The starting design is an antibody Fv whose heavy chain (HC) and light chain (LC) sit against a segment of Arabidopsis phytochrome C (UniProt P14714). All structures and binding outcomes here come from computation, not experiment.

Target sequence: YLRHEVKDPEKAISFLQDLLHSSGLSEDQKRLLRTSVLCREQLAKVISDSDIEGIEEGYVELDCSEFGLQESLEAVVKQVMELSIERKVQISCDYPQEVSSMRLYGDNLRLQQILSETLLSSIRFTPALRGLCVSFKVIARIEAIGKRMKRVELEFRIIHPAPGLPEDLVREMFQPLRKGTSREGLGLHITQKLVKLMERGTLRYLRESEMSAFVILTEFPLI

Starting design: VH: QVQLVQSGAEVKKPGASVKVSCKASGYTFTWYGIHWVRQAPGQGLEWMGYISPWSGNTNYAQKVQGRVTMTADTSTSTAYMDLRSLRSDDTAVYYCARSDYFRGMDVWGQGTTVTVSS VL: DIVMTQTPLSLSVTPGQPASISCKSSQSLLHQDGNTYLYWYLQKPGQPPQLLIYQVSNRFSGVPDRFSGSGSGTDFTLKISRVEAEDVGIYYCMQGTEMPYTFGQGTKVEIK

Modelled complex:
Amino acid sequence: YLRHEVKDPEKAISFLQDLLHSSGLSEDQKRLLRTSVLCREQLAKVISDSDIEGIEEGYVELDCSEFGLQESLEAVVKQVMELSIERKVQISCDYPQEVSSMRLYGDNLRLQQILSETLLSSIRFTPALRGLCVSFKVIARIEAIGKRMKRVELEFRIIHPAPGLPEDLVREMFQPLRKGTSREGLGLHITQKLVKLMERGTLRYLRESEMSAFVILTEFPLI
Amino acid sequence: QVQLVQSGAEVKKPGASVKVSCKASGYTFTWYGIHWVRQAPGQGLEWMGYISPWSGNTNYAQKVQGRVTMTADTSTSTAYMDLRSLRSDDTAVYYCARSDYFRGMDVWGQGTTVTVSS
Amino acid sequence: DIVMTQTPLSLSVTPGQPASISCKSSQSLLHQDGNTYLYWYLQKPGQPPQLLIYQVSNRFSGVPDRFSGSGSGTDFTLKISRVEAEDVGIYYCMQGTEMPYTFGQGTKVEIK
């Protein structure tokens, strides 16, 4: 997926632009820097529009390979750790022991993208109060289909304190994109579409009196 | 303990306006949508529109587009429906209902009778 | 707008007997997300509507298991396995797949 490869160069460019901005530039250099920032923002928009259209229409192909599930989950937690620290929200992980030895065939980067986005949203909409926690739970059910073919059904639960997401944001996640969709709604909508591309993929958002949760179901061949 | 309590009955003349209130309690007001649904005497239910207290976004049924304004006051946890240029066929019981995206309209107010007569 | 059509419009049932209400939509209620936003409400005499079934077949909290919903696409059914006196009222189906949300005409259920 183009997003992952472009994100690292984009972050590097953005970092360098910030350094240049703080360096005491001449007025001509400031003008060039502003133009460079506008070009980067326009490029990011063009890439996002291309990704959204392909994802919305279901044309995006998954890039499947063998991957370790534990390593993927650890990468997801690392990807959200900066926000977790900034907002003082703890992340509690609950994985079955089998996860440490699971090797799956599927699109590892899209799985990480799905899980990272739902975790980031859960952290963002958790009040910055002492002792609050986002729970990242994995439930695995292994099925042997006859001879040598094994599959695992994975259920990911990302649980955060009530009240959770506003209903309007949940609406943006599941409804067709519209003019005026929020930035947060757009990210969640793309995530919902990516889950639908996964084998037996479903995404639900549960709201309860004490907590709310993303529930993501998907299935992978087990190696 | 989740409740929606609506304002009292109104009698209006054609051409007037009515503003019905819907006070929420027992839940986080901005996290649920508010719908307005009306029911003319002896008739079925008619959806009028929706407001998100979180964003302020609204969506109105075509039949009332241009005559209705739905608002939400987050400081008092109260939603309002203002229906203008009243006609005799606006006579109905007006309900507010809170919504969750998947469960739909799960808690309803008691209803407000609006009578439009000359 | 999606038109919702209920049949029958009136139903008179002997206590303890089953009842069945049909709801048809003018277009599929299957959303792009794979969910079907079809709801059933009961309005008891003198009361506001109350949610019975959401997303075709899920009973709302506190709804007895004698109520069941089924269907797909454009055709949906609410069944009451044994009608009780407290089940009297008007039953509405509603679609929430797209705004404006629309209701069926209602089915009045009475006890013989």

Numbering is sequential along each chain rather than by an antibody scheme. Binder residues carry HC or LC, and unprefixed residues belong to the target.

The HC makes most of the contacts. CDR-H1 lies along the target loop from Pro163 to Pro166, while CDR-H2 hydrogen-bonds to Glu167 and Asp168 at the start of a helix. CDR-H3 covers Val170, Arg171 and Phe174 on that helix and reaches a strand bearing Arg204, Tyr205 and Arg207. The LC adds contacts around Arg171 and Phe174.

Variant 1. What happens when HC Y50M and HC Y101D are made together?

Result: Predicted binding is greatly reduced, and the starting design remains the current lead. In CDR-H2, HC Tyr50 hydrogen-bonds to Glu167 and rests against Arg171. In CDR-H3, HC Tyr101 covers Val170, Arg171 and Phe174 and hydrogen-bonds to Gln175. With both rings gone, the variant has no reliable placement. Lost aromatic packing is a likely cause, though the swaps cannot be judged separately.

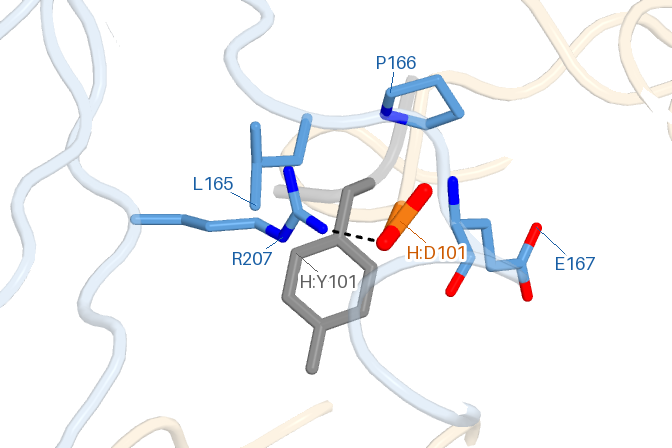
HC Y101D near target Leu165, Pro166, Glu167 and Arg207 (blue), with the old side chain gray, the new one orange and the old binder laid onto the new pose. Each close-up shows one of several predicted models, with close polar atoms joined by dashes; the text goes by what most predictions agree on, which may be fewer bonds.

Variant 2. How does HC Y50D fare alongside LC Y101E?

Result: This is a far poorer predicted binder than the current lead and is dropped. LC Tyr101, in CDR-L3, hydrogen-bonds to Arg171, so both swaps remove partners of that arginine. No dependable binding geometry emerges. Acids might seem suited to an arginine, but HC Asp50 would also face Glu167 and Asp168, which may repel it.

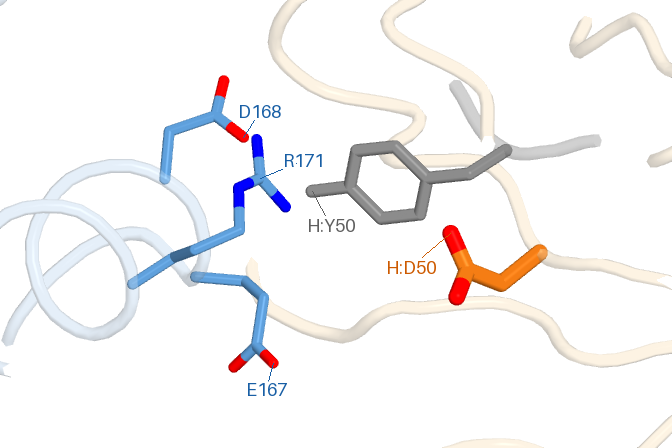
HC Y50D with target Glu167, Asp168 and Arg171.

Variant 3. What does pairing HC Y32H with HC Y50M do?

Result: The pair is computed to be highly unfavorable, so the starting design stays. HC Tyr32, in CDR-H1, normally leans on Arg207, but the variant's placement is too uncertain to assign new contacts. All three variants so far take the ring away from HC position 50, which points to that site without isolating it.

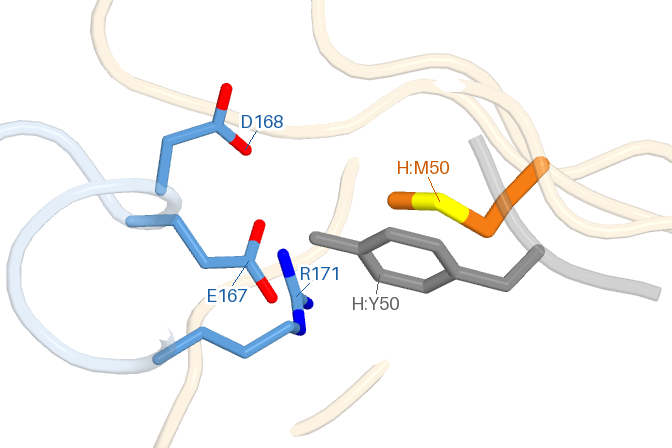
HC Y50M beside target Glu167, Asp168 and Arg171.

Variant 4. What follows from HC Y50W together with LC M99W?

Result: Predicted affinity is higher, and this variant becomes the current lead. HC Trp50 keeps the hydrogen bond to Glu167 and packs against Glu167, Asp168 and Arg171. In CDR-L3, LC Met99 only grazed Arg171, whereas LC Trp99 lies against it. Tryptophan offers a hydrogen-bond donor and a broad face suited to arginine, so either swap or both could account for the gain.

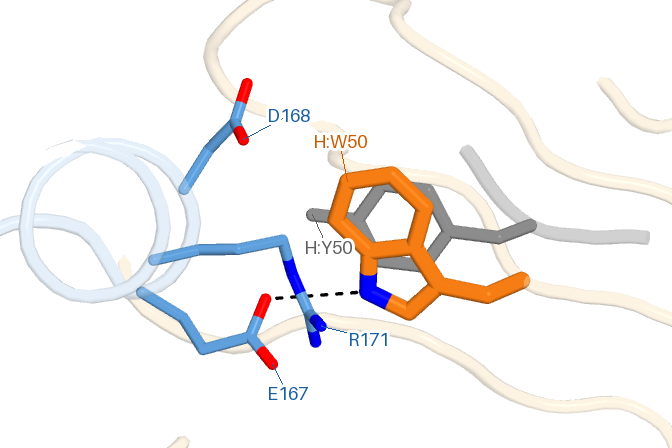
HC Y50W with target Glu167, Asp168 and Arg171.

Variant 5. How does the design respond to HC Y101V?

Result: It is inferior by the score, and HC Tyr101 is retained. Valine still touches Val170 and Arg171 and picks up Glu167, but it no longer reaches Phe174 or bonds to Gln175. The salt bridge from HC Asp100 to Arg207 also disappears, as does the packing of HC Tyr32 on Arg207 and HC Phe102 on Phe174. New contacts elsewhere, including to Lys196 and Glu208, apparently fail to compensate.

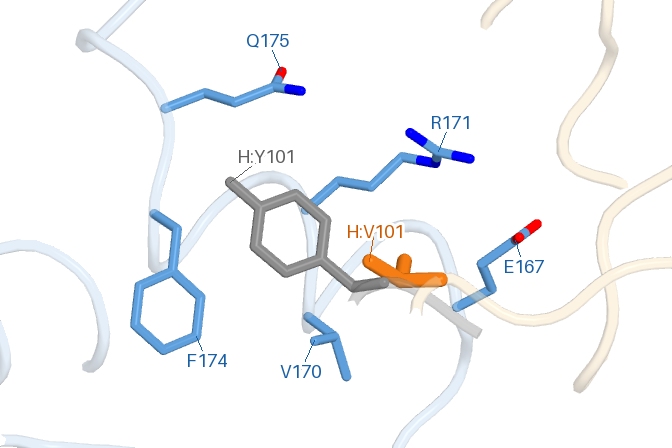
HC Y101V among target Glu167, Val170, Arg171, Phe174 and Gln175.

Variant 6. What is the effect of HC W31G?

Result: Predicted binding is essentially unchanged, and the current lead stands. HC Trp31, in CDR-H1, spreads over Phe125 and the loop from Pro163 to Pro166. Glycine gives up that packing but keeps the backbone-to-backbone hydrogen bond with Glu167, and its backbone gains a bond to Arg207. For all its contacts, the large ring seems to bring little net benefit.

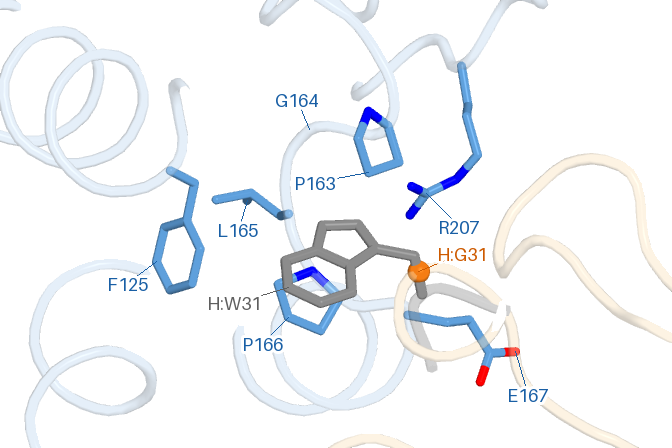
HC W31G with target Phe125, Pro163 through Glu167, and Arg207.

Variant 7. Where does HC W50N leave the design?

Result: Predicted affinity is far lower, so HC Trp50 stays. Its contacts with Glu167, Asp168 and Arg171 give way to a complex that cannot be modelled with confidence. Asparagine can donate a hydrogen bond, but it is short and has no ring. This single swap supports the inference that the site needs aromatic bulk.

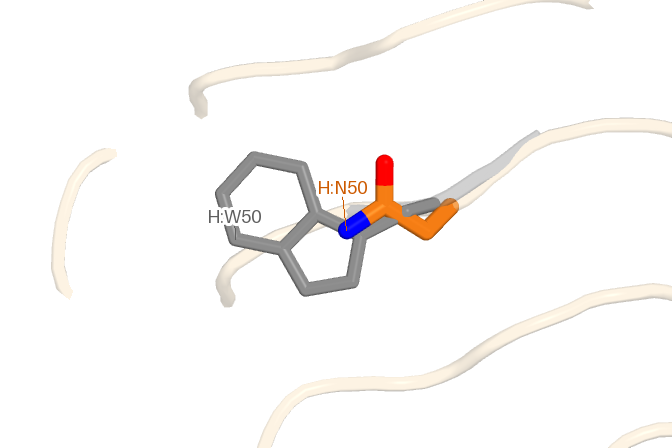
HC W50N, with the old binder laid onto the new pose and no target residues drawn.

Variant 8. What comes of HC W31S?

Result: The variant is a better predicted binder and takes over as the current lead. HC Ser31 retains the Pro163 contact and the backbone bond with Glu167, while shedding the tryptophan's other packing and its bond to Gly164. The contacts do not explain the gain. Nor does smaller size alone, since glycine made no clear difference.

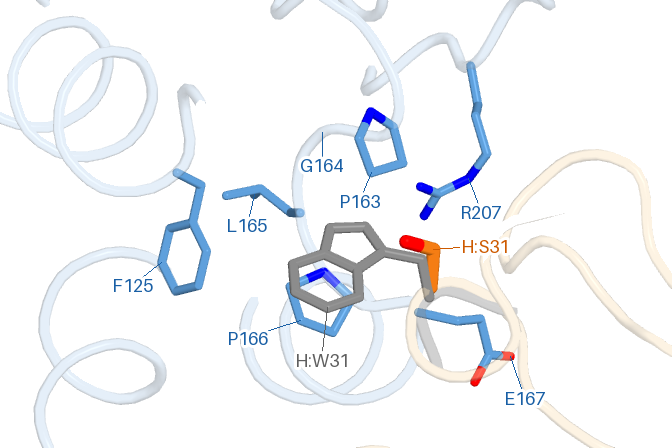
HC W31S beside target Phe125, Pro163 through Glu167, and Arg207.

Variant 9. How does HC W54F compare with the current lead?

Result: It is far inferior by the score and is set aside. HC Trp54, in CDR-H2, rests on Phe125 and Pro166. With phenylalanine there, the antibody adopts a different pose, in which HC Phe54 meets Met211. The larger ring may help hold the original arrangement, a reminder that aromatic residues are not always interchangeable.

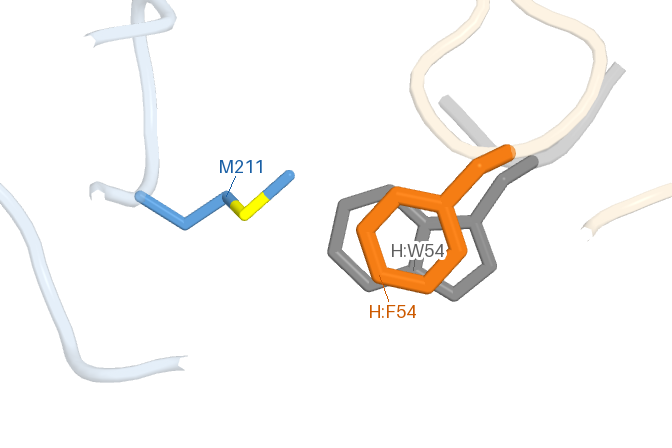
HC W54F with target Met211, the old binder laid onto the new pose.

Variant 10. What does LC Q55E do?

Result: Predicted binding is slightly improved, and the swap is carried forward. LC Gln55, in CDR-L2, has no consistent target contact, while LC Glu55 forms a salt bridge with Arg204. Adding a complementary charge with little change in shape plausibly explains the small gain.

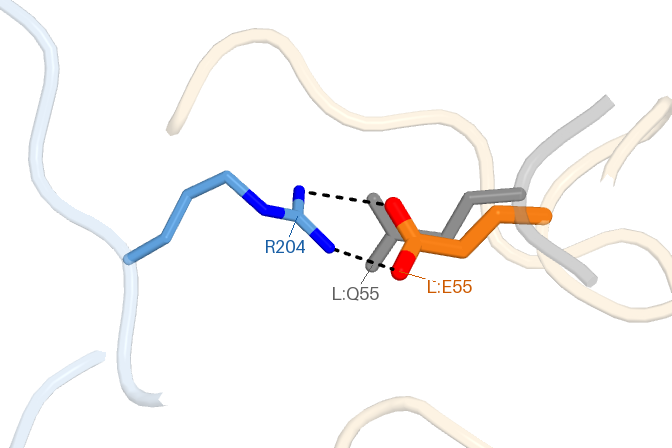
LC Q55E and target Arg204.

Variant 11. What happens when HC F102Y is combined with LC D33E?

Result: The combination is computed to be favorable, and both swaps join the current lead. In CDR-H3, HC Tyr102 stays against Arg204 and Tyr205 but lacks the phenylalanine's contact with Phe174. In CDR-L1, LC Glu33 touches Phe174 just as the aspartate did. The HC Ser31 backbone also gains a hydrogen bond to Arg207. The added hydroxyl or the longer acid may subtly adjust the fit, but neither can be credited alone.

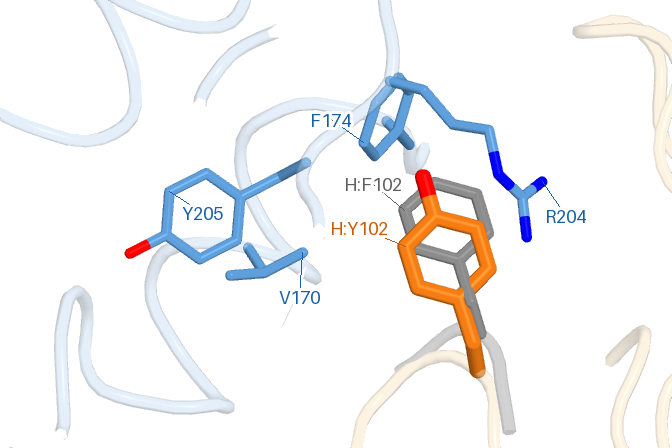
HC F102Y among target Val170, Phe174, Arg204 and Tyr205.

Variant 12. How does HC S31R fare?

Result: Predicted affinity is about the same, and HC Ser31 is kept. Arginine preserves the Pro163 contact and the backbone bond with Glu167, and it reaches Pro166 and the Gly164 backbone. HC Gly33 gains a backbone bond to Glu167. However, HC position 31 loses its bond to Arg207, and HC Trp54 leaves Phe125. These gains and losses may roughly cancel.

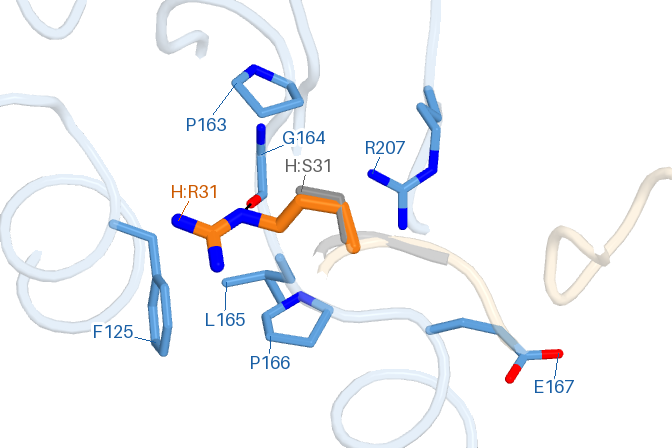
HC S31R with target Phe125, Pro163 through Glu167, and Arg207.

Variant 13. What is the effect of HC Y32W?

Result: The swap is computed to be about neutral and is not adopted. Tryptophan lies against Arg207 as tyrosine does, suggesting that either ring serves. New contacts from LC His31 to Phe174 and from LC Gln32 to Lys193 bring no evident advantage.

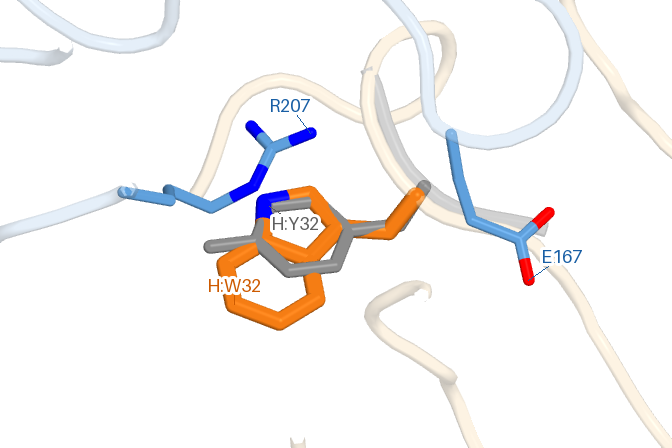
HC Y32W near target Glu167 and Arg207.

Variant 14. What follows from HC G33Y together with HC S52K?

Result: Predicted binding is sharply reduced, and the current lead holds. HC Gly33, in CDR-H1, only brushes Glu167, and HC Ser52, in CDR-H2, sits against Asp168. The variant has no trustworthy pose from which to read new contacts. Either larger side chain might crowd the helix, even though lysine's charge looks suited to Asp168.

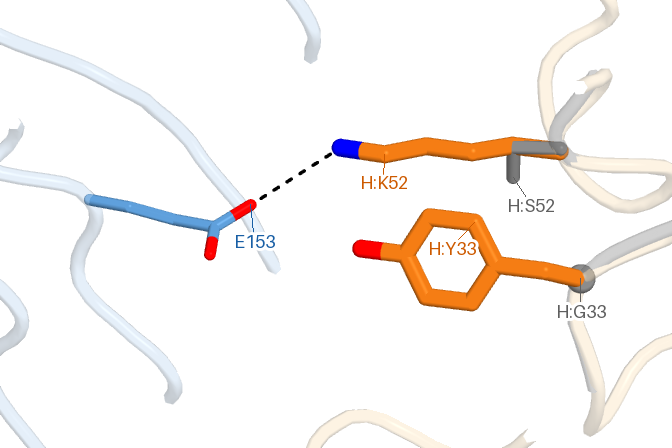
HC S52K and HC G33Y with target Glu153, the old binder laid onto the new pose.

The best design overall is variant 11, a far better predicted binder than the start, with a confidently modelled interface. It carries HC W31S, HC Y50W, HC F102Y, LC D33E, LC Q55E and LC M99W.

Final design: VH: QVQLVQSGAEVKKPGASVKVSCKASGYTFTSYGIHWVRQAPGQGLEWMGWISPWSGNTNYAQKVQGRVTMTADTSTSTAYMDLRSLRSDDTAVYYCARSDYYRGMDVWGQGTTVTVSS VL: DIVMTQTPLSLSVTPGQPASISCKSSQSLLHQEGNTYLYWYLQKPGQPPQLLIYEVSNRFSGVPDRFSGSGSGTDFTLKISRVEAEDVGIYYCMQGTEWPYTFGQGTKVEIK

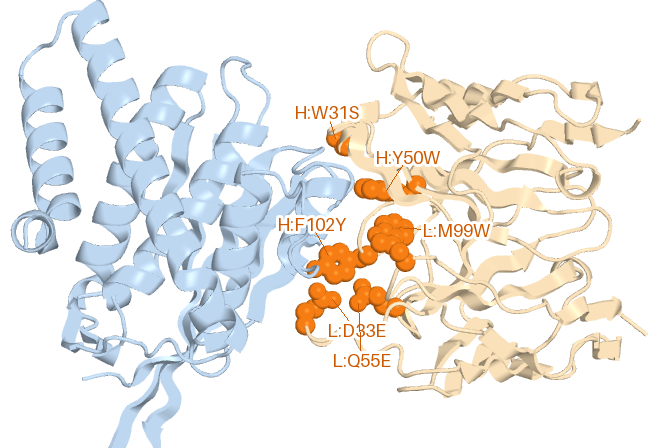
The whole final complex, with the target pale blue, the binder pale orange and the side chains that differ from the start as orange spheres.

For this target, the predictions favor aromatic cover over the helix that begins at Glu167. HC Trp50 meets Glu167, Asp168 and Arg171, while HC Tyr101 stretches from Val170 to Gln175. LC Trp99 and LC Tyr101 also engage Arg171, although neither was changed alone. Beside the helix, HC position 54 prefers tryptophan against Phe125 and Pro166, and the small polar HC Ser52, HC Ser55 and HC Asn57 surround Asp168.

Along the strand, the favored design pairs acids with arginines, HC Asp100 with Arg207 and LC Glu55 with Arg204, and sets rings alongside at HC positions 32 and 102. HC position 31 is tolerant, keeping its backbone bond to Glu167 with every residue tried, though serine is preferred to tryptophan.

The predictions argue against removing the rings at HC positions 50 and 101, shrinking HC Trp54 to phenylalanine, or enlarging HC Gly33 and HC Ser52 together. They also show that extra contacts alone need not raise predicted affinity.